The binder covered a surface formed mostly by loops, with a few strand and helix residues among them, on a PBP-family phospholipid-binding protein from Coriobacteriia. Aromatic side chains and prolines lay there alongside charged groups. The structures and effects on binding described here were computed, and are plausible estimates rather than measurements.

Target sequence: MDIQMQLEDGYLSERYAKRSDVMDREGWACRRSFPFAVTGIPEGTRALGILYMDWDSIPVCGFPWIHWCAVATPAHADFDGTWEAPDDLSRGCAARIEQGYNSACKSEPEIGVGYVGPCPPDADHGYTLTIFALDEDPQLGEPFWASELVDLAREHALEEVSLTMMASC

Starting sequence of the 65-residue helical minibinder: NIMKEIKAIFQAKVAEAEAEREDGAELSYEELKEVGKSIIREVAGTDDPVEVEAAFRTLMAMTYH

A model of the two together, with the target as the first chain:
């Protein structure tokens, strides 16, 4: 299984990050999620778990930051080996995606579900997108906690892949 | 919530400072620390370096990540 997306020398476009268009921001936060594709999805996959995290936030605030967690289900009986997240999936009226709490959920509930774009203050950070190929639809509900997805993935992930993208300070 | 108040003042002061810059340059992390810690001392009414540092890390978790 592989993640494919357009990066600029390993960097996420500012369209989805700190210097995004003001029309795509809710206050300080970019809410426009980046497009990507997942290929080589194993047979028997019933859902894709999506987790987008900043581990480089630990030196800044003491903990990793959850920027997005979601569960996607196929439009038909299965994924037929591929799935695509369109541009701005997180704010779209897309069927077959359930979104969880990000790390803003306690301090700023208005942006606390779905995608929040990278905004590193001290240096360029690596932001890691992880995809779980799950052998069942977890039906966690919306919103769910990232820990519920991670706990489920321990027993139900057929495959897991990650892609780290850089975001500019 | 005092941290929500501090966040609002911080974001306004950062936006103000950046808007006044000739080249449109953003504040450095050291400048963000100075602005953030100054607001924390004033609004929270504390000069304790440990308390100021802890509140600054909370402020960063709410703004820059």
């Amino acid at each position: 299984m592989d993640i494919q997306m357009q990066l600029e020398d390993g960097y996420l476009s500012e369209r989805y990050a700190k210097r995004s268009d003001v029309m795509d921001r809710e206050g300080w936060a970019c809410r426009r999620s980046f497009p990507f594709a997942v290929t080589g999805i194993p047979e028997g996959t019933r859902a894709l778990g999506i987790l987008y995290m900043d581990w480089d936030s630990i030196p800044v605030c003491g903990f990793p930051w959850i920027h997005w967690c979601a569960v996607a289900t196929p439009a038909h009986a299965d994924f037929d080996g591929t799935w695509e997240a369109p541009d701005d999936l997180s704010r779209g009226c897309a069927a077959r995606i359930e979104q969880g709490y990000n790390s803003a959920c306690k301090s700023e509930p208005e942006i606390g579900v779905g995608y929040v774009g990278p905004c590193p203050p001290d240096a360029d950070h690596g932001y890691t997108l992880t995809i779980f190929a799950l052998d069942e639809d977890p039906q966690l509900g919306e919103p769910f906690w990232a820990s519920e997805l991670v706990d489920l993935a321990r027993e139900h992930a057929l495959e897991e892949v990650s892609l780290t993208m850089m975001a500019s300070c | 919530n005092i941290m929500k108040e501090i966040k609002a003042i911080f974001q306004a002061k950062v936006a103000e400072a950046e808007a006044e810059r000739e080249d449109g340059a953003e504040l450095s992390y050291e400048e963000l620390k100075e602005v953030g810690k100054s607001i924390i001392r004033e609004v929270a009414g504390t000069d304790d370096p440990v308390e100021v540092e802890a509140a600054f890390r909370t402020l960063m978790a709410m703004t820059y990540h």

Each mutant was made from, and compared with, the best design so far, called the parent sequence.

## Mutant 1: position 29

Methionine in place of Tyr29 made predicted binding far weaker. The tyrosine, in the binder's second helix, had rested against target Pro121 and Asp122, whereas the mutant could not be placed reliably. Aromatic rings stack well on proline, and a flexible methionine may have been a poor substitute.

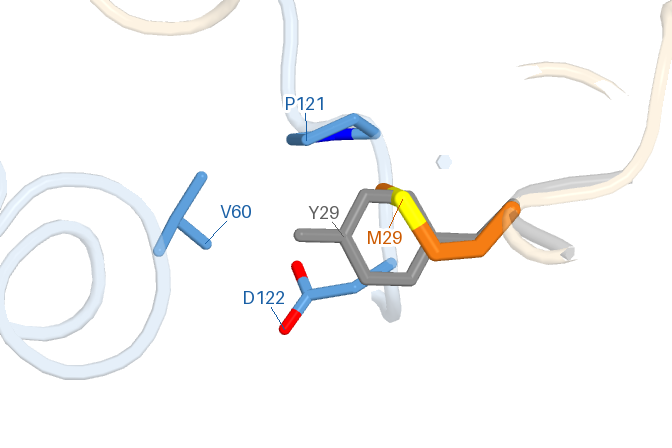
Methionine (orange) in place of Tyr29 (gray), overlaid on the earlier pose, with target Val60, Pro121 and Asp122 (blue). Dashes in these pictures mark polar contacts in a single prediction; the text counts only contacts that most of the models share.

## Mutant 2: position 60

With tryptophan in place of Met60, the design was far inferior by the score. The methionine, in the third helix, had made a hydrophobic contact with target Val60. The rigid indole may have been too bulky, although no dependable model of the complex emerged to show this.

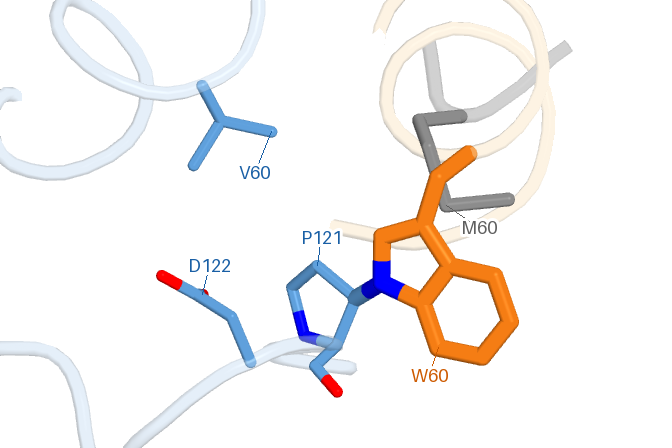
Tryptophan in place of Met60, with target Val60, Pro121 and Asp122.

## Mutant 3: positions 26 and 62

Glycine in place of Glu26, together with glutamine in place of Met62, weakened predicted binding. In the parent sequence, loop residue Glu26 formed a salt bridge with target Arg19, and Met62 in the third helix lay against target Ser107. The mutant's placement was uncertain, and the two effects could not be separated.

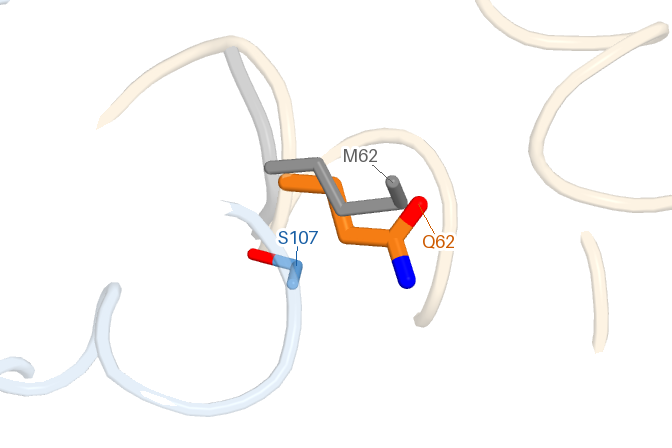
Glutamine in place of Met62, with target Ser107.

## Mutant 4: position 7

Asparagine in place of Lys7 left predicted binding about the same. A salt bridge from the first helix to target Glu108 gave way to glancing contact with Ser107 and Glu108. New hydrogen bonds, including one from binder Gln11 to target Glu108, may have offset this loss and some lost packing elsewhere. Lys7 was retained.

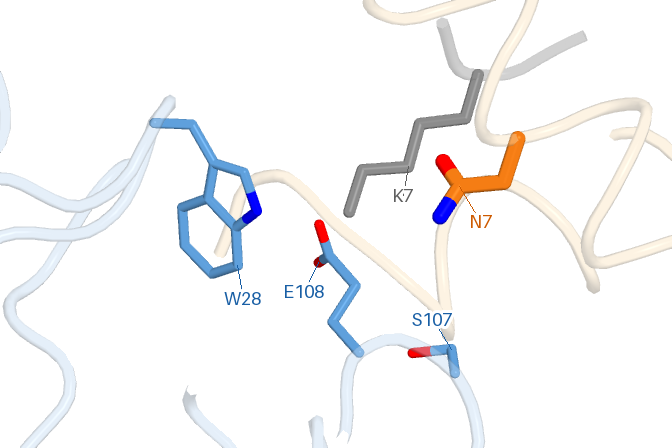
Asparagine in place of Lys7, with target Trp28, Ser107 and Glu108.

## Mutant 5: position 64

Leucine in place of Tyr64 was superior by the score and was carried forward. In the binder's C-terminal tail, the tyrosine had touched target Lys18, Cys119 and Pro121. Leucine kept Pro121 and exchanged the others for Trp28, whose nonpolar ring plausibly suited an aliphatic side chain.

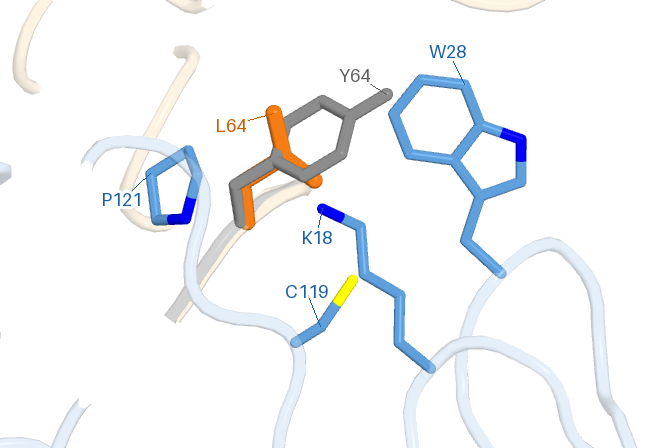
Leucine in place of Tyr64, with target Lys18, Trp28, Cys119 and Pro121.

## Mutant 6: position 61

Glutamate in place of Ala61 gave much weaker predicted binding. This third-helix alanine had sat against target Cys61 and Phe63, with its backbone hydrogen-bonded to target Trp65. No trustworthy arrangement was found for the mutant, perhaps because this nonpolar spot could not accommodate a longer, charged group.

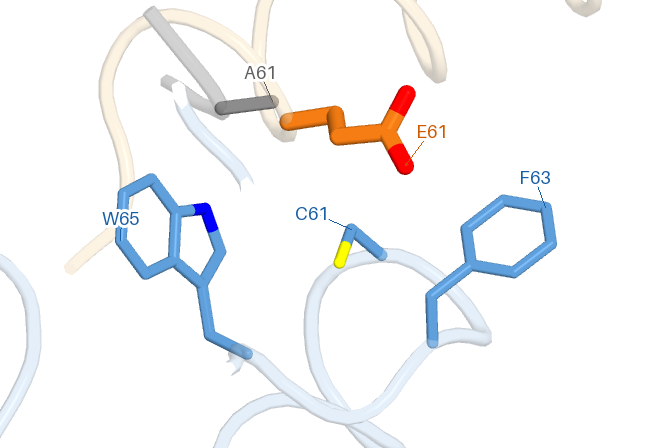
Glutamate in place of Ala61, with target Cys61, Phe63 and Trp65.

## Mutant 7: positions 64 and 65

Tyrosine in place of Leu64 and leucine in place of His65 together strengthened predicted binding, and both entered the parent sequence. The histidine had contacted target Trp65 and His67. Leucine nestled among target Ser57, Val60, Cys61, Trp65 and Pro121, preserving the backbone hydrogen bonds to Cys119 and Tyr127.

The restored tyrosine took up a new position. Where Leu64 had met target Trp28 and Pro121, it lay against Trp28, Ala29, Trp65, Ala104, Glu108, Ile111 and Val116, and hydrogen-bonded to Glu108 and, through its backbone, to His67. Only Leu65 distinguished this binder from the start, suggesting that it let the tail settle with both side chains in largely hydrophobic surroundings.

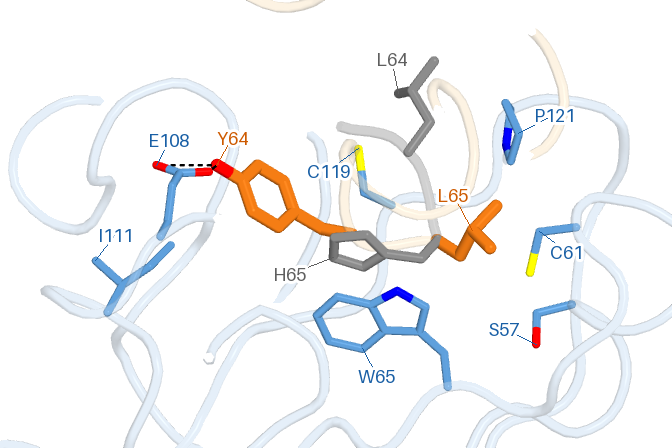
Leucine in place of His65 and tyrosine in place of Leu64, with target Ser57, Cys61, Trp65, Glu108, Ile111, Cys119 and Pro121.

## Mutant 8: position 64

Glutamate in place of Tyr64 proved far inferior by the score. Of the tyrosine's packing partners, only target Ala29, Trp65 and Val116 remained, and the new carboxylate lay close to target Glu108. Lost ring contacts and repulsion between like charges probably both contributed.

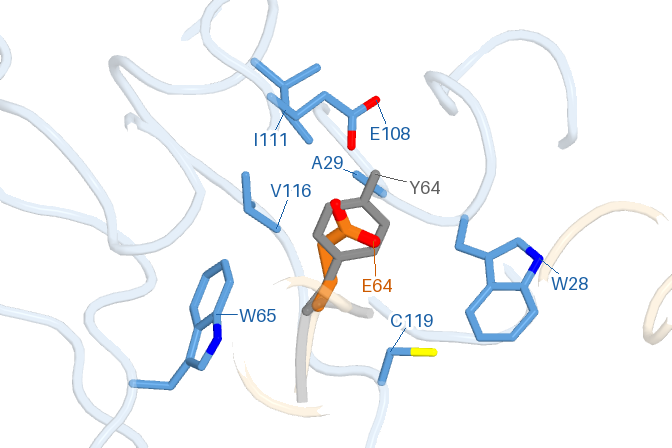
Glutamate in place of Tyr64, with target Trp28, Ala29, Trp65, Glu108, Ile111, Val116 and Cys119.

## Mutant 9: positions 4 and 65

With arginine in place of Lys4 and phenylalanine in place of Leu65, predicted binding was much weaker. Arg4, in the first helix, gained a salt bridge to target Glu110. Phe65 kept its backbone hydrogen bonds but left target Val60, Cys61 and Pro121 for a site including Ala29, Trp65 and Val116, while binder Tyr64 lost target Ala29 and Trp65. The two rings may have competed for space, although this mutant isolated neither replacement.

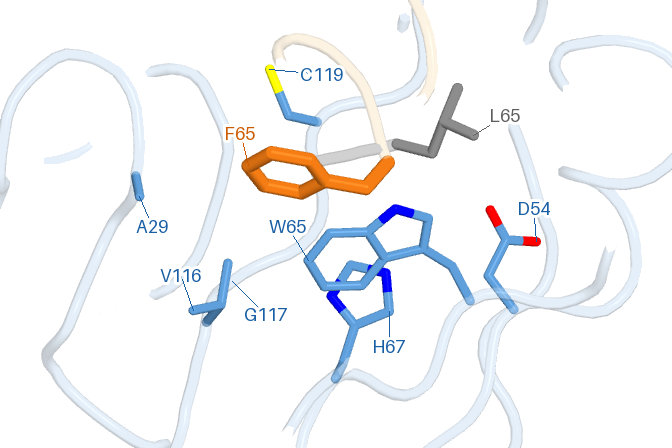
Phenylalanine in place of Leu65, with target residues including Ala29, Trp65, His67, Val116 and Cys119.

## Mutant 10: positions 57 and 65

Combining glutamate in place of Arg57 with alanine in place of Leu65 produced a design far inferior by the score. Position 57, in the third helix, touched target Cys61 both before and after. Ala65 retained the backbone hydrogen bonds but packed only against target Trp65. The lost hydrophobic contact was a likely cause, though the charge reversal could also have mattered.

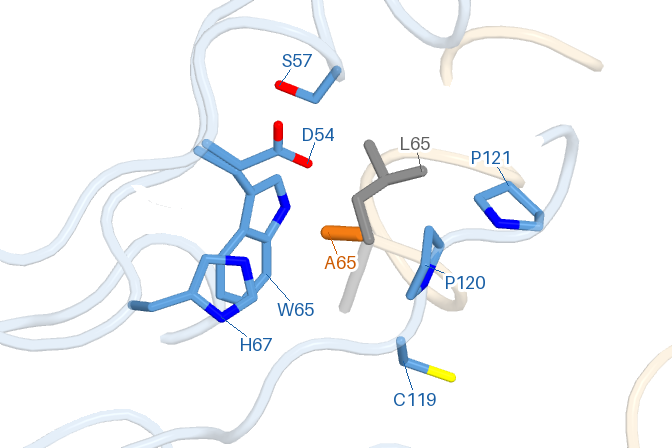
Alanine in place of Leu65, with target residues including Ser57, Trp65, Cys119 and Pro121.

## Mutant 11: positions 7 and 26

Tyrosine in place of Lys7, paired with tryptophan in place of Glu26, led to weaker predicted binding. The salt bridges to target Glu108 and Arg19 disappeared. Tyr7 instead touched and hydrogen-bonded to target Glu108, and Trp26 leaned on target Lys18, Trp28 and Cys119. Binder Tyr64 also lost target Ala29 and Trp65, so the added bulk may have disturbed the tail.

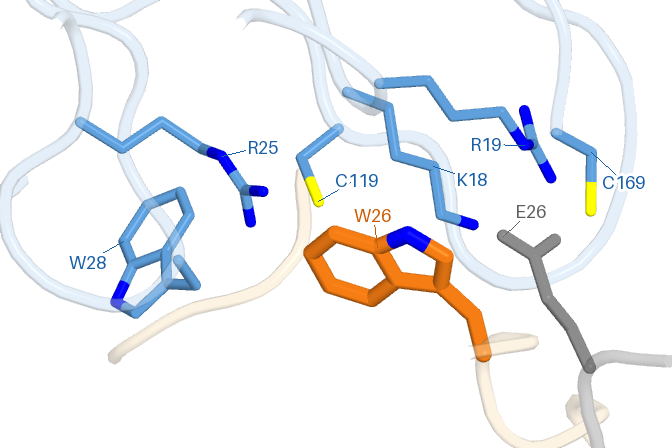
Tryptophan in place of Glu26, with target Lys18, Arg19, Arg25, Trp28, Cys119 and Cys169.

## Mutant 12: position 15

The mutant with glutamate in place of Ala15 was superior by the score and became the parent sequence. The alanine, in the first helix, had made no consistent contact with the target. Glutamate reached target Trp28 and formed a hydrogen bond, presumably with the indole NH, which offered a likely explanation for the gain.

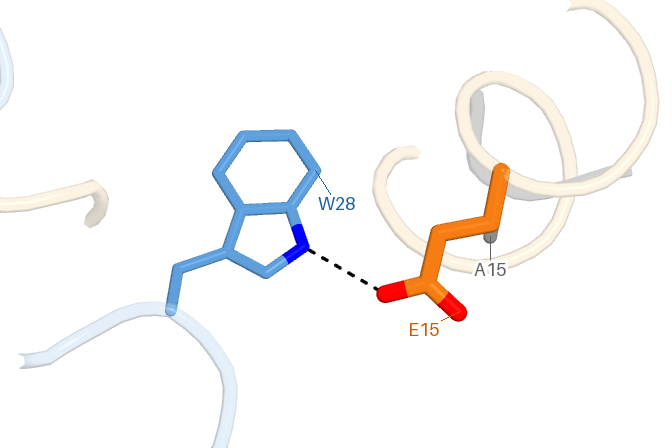
Glutamate in place of Ala15, with target Trp28.

## Mutant 13: position 65

Lysine in place of Leu65 weakened predicted binding sharply. The leucine had been surrounded by mostly nonpolar target residues, including Val60, Cys61, Trp65 and Pro121. Burying a charge there was probably costly, but the mutant's position was too uncertain for contacts to be assigned.

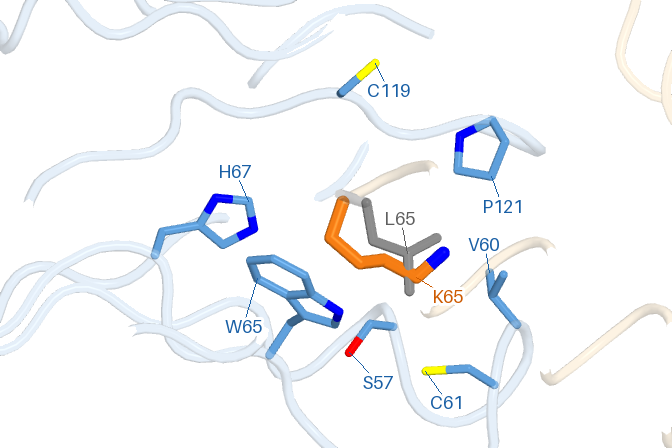
Lysine in place of Leu65, with target residues including Val60, Cys61, Trp65 and Pro121.

## Mutant 14: position 26

Glutamine in place of Glu26 was roughly equivalent by the score and was not adopted. The salt bridge to target Arg19 was exchanged for hydrogen bonds to target Lys18, Arg19 and the backbone of Cys169. A neutral polar group apparently served about as well as a charge.

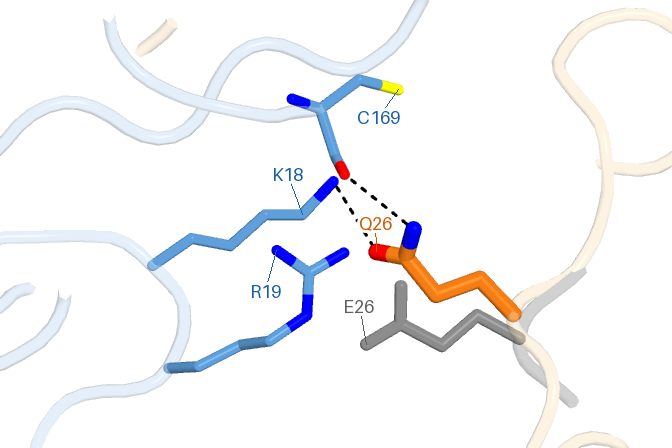
Glutamine in place of Glu26, with target Lys18, Arg19 and Cys169.

## Mutant 15: positions 60 and 65

With glutamine in place of Met60 and threonine in place of Leu65, the binder was far inferior by the score. Both original side chains had rested on target Val60 and Pro121, and the mutant lacked a well-defined placement. Greater polarity probably suited this patch poorly, but each replacement's share remained unknown.

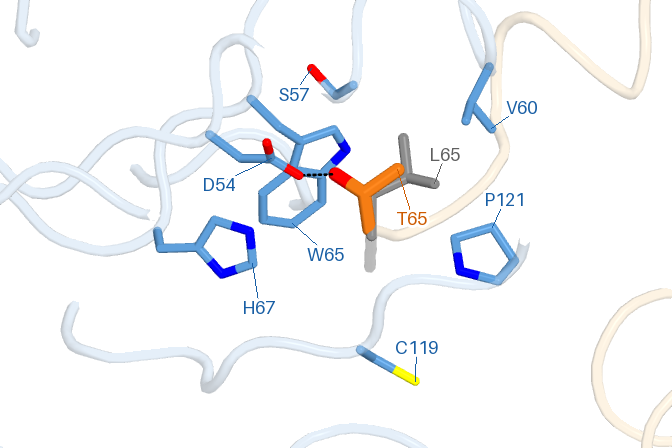
Threonine in place of Leu65, with target residues including Ser57, Val60, Trp65 and Pro121.

## Mutant 16: position 4

Arginine in place of Lys4, this time alone, left predicted binding essentially unchanged and was not kept. Lysine had only grazed target Ser107, whereas arginine hydrogen-bonded to its backbone and formed a salt bridge with target Glu110. These added contacts brought no evident benefit. The result pointed to Phe65 as the main liability in mutant 9, although that mutant lacked Glu15.

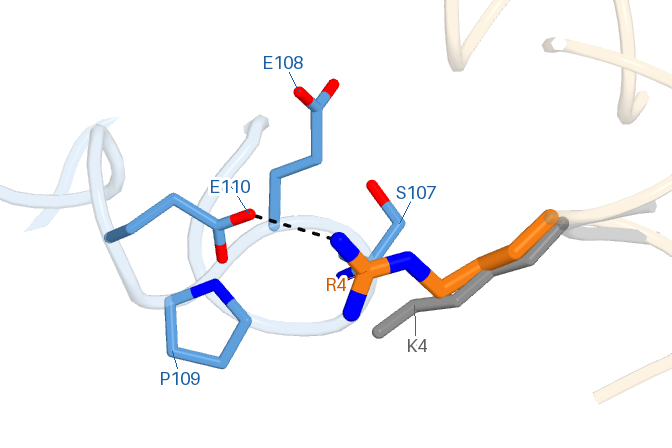
Arginine in place of Lys4, with target Ser107, Glu108, Pro109 and Glu110.

## Mutant 17: positions 7 and 57

Alanine in place of Lys7 and histidine in place of Arg57 together made predicted binding far weaker. Ala7 lost the salt bridge to target Glu108, and His57 traded packing against target Cys61 for a hydrogen bond to the backbone of target Val60. Binder Met60 also lost target Pro121, and binder Tyr64 its backbone hydrogen bond to target His67. The effect thus seemed to spread across the interface and could not be assigned to either replacement.

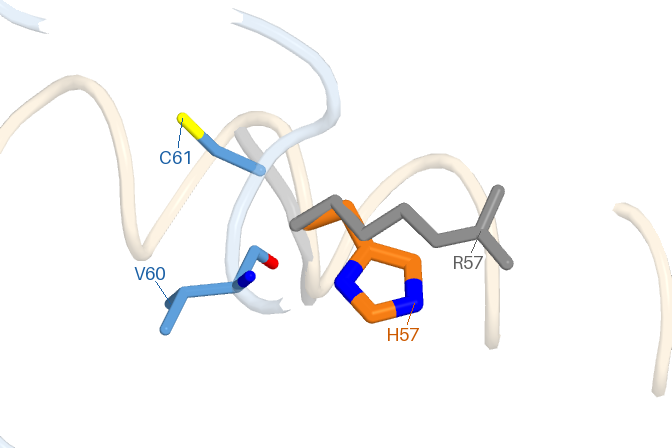
Histidine in place of Arg57, with target Val60 and Cys61.

## The resulting design

Mutant 12 was the best overall and was far superior to the start by the score. It carried glutamate in place of Ala15 and leucine in place of His65, position 64 having returned to tyrosine.

Final sequence: NIMKEIKAIFQAKVEEAEAEREDGAELSYEELKEVGKSIIREVAGTDDPVEVEAAFRTLMAMTYL

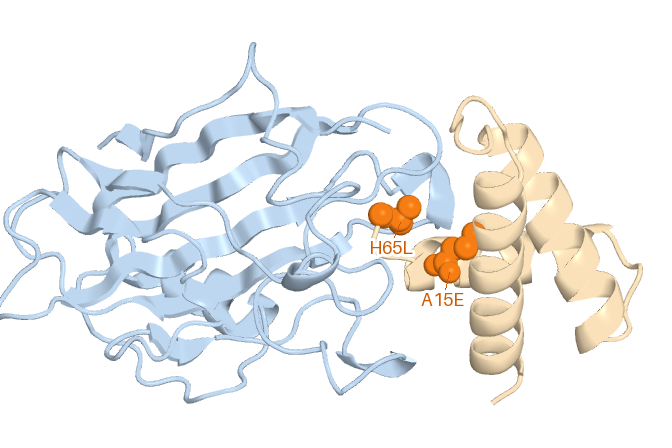
The whole final complex, with the target pale blue, the binder pale orange, and the changed side chains, Glu15 and Leu65, as orange spheres.

## What the predictions favored

The predictions favored an interface anchored by the binder's last two residues. Position 65 was best served by a medium-sized aliphatic side chain, leucine, against target Val60, Cys61, Trp65 and Pro121, with backbone hydrogen bonds to Cys119 and Tyr127. Alongside that leucine, tyrosine at position 64 could lie among target Trp28, Trp65, Ile111 and Val116 and hydrogen-bond to Glu108.

Around this anchor, the preferred binder residues were an aromatic Tyr29 on target Pro121, a flexible, nonpolar Met60 on target Val60, a small Ala61 against target Cys61 and Phe63, and a hydrogen-bond acceptor, Glu15, at target Trp28. Binder positions 4, 7 and 26 each tolerated another polar residue without gain.

The predictions argued against charge at binder positions 61, 64 and 65, tryptophan at 60 and methionine at 29. With less certainty, because the replacements came in pairs, they also disfavored phenylalanine or a small residue at 65, and aromatic or very small residues at 7 and 26.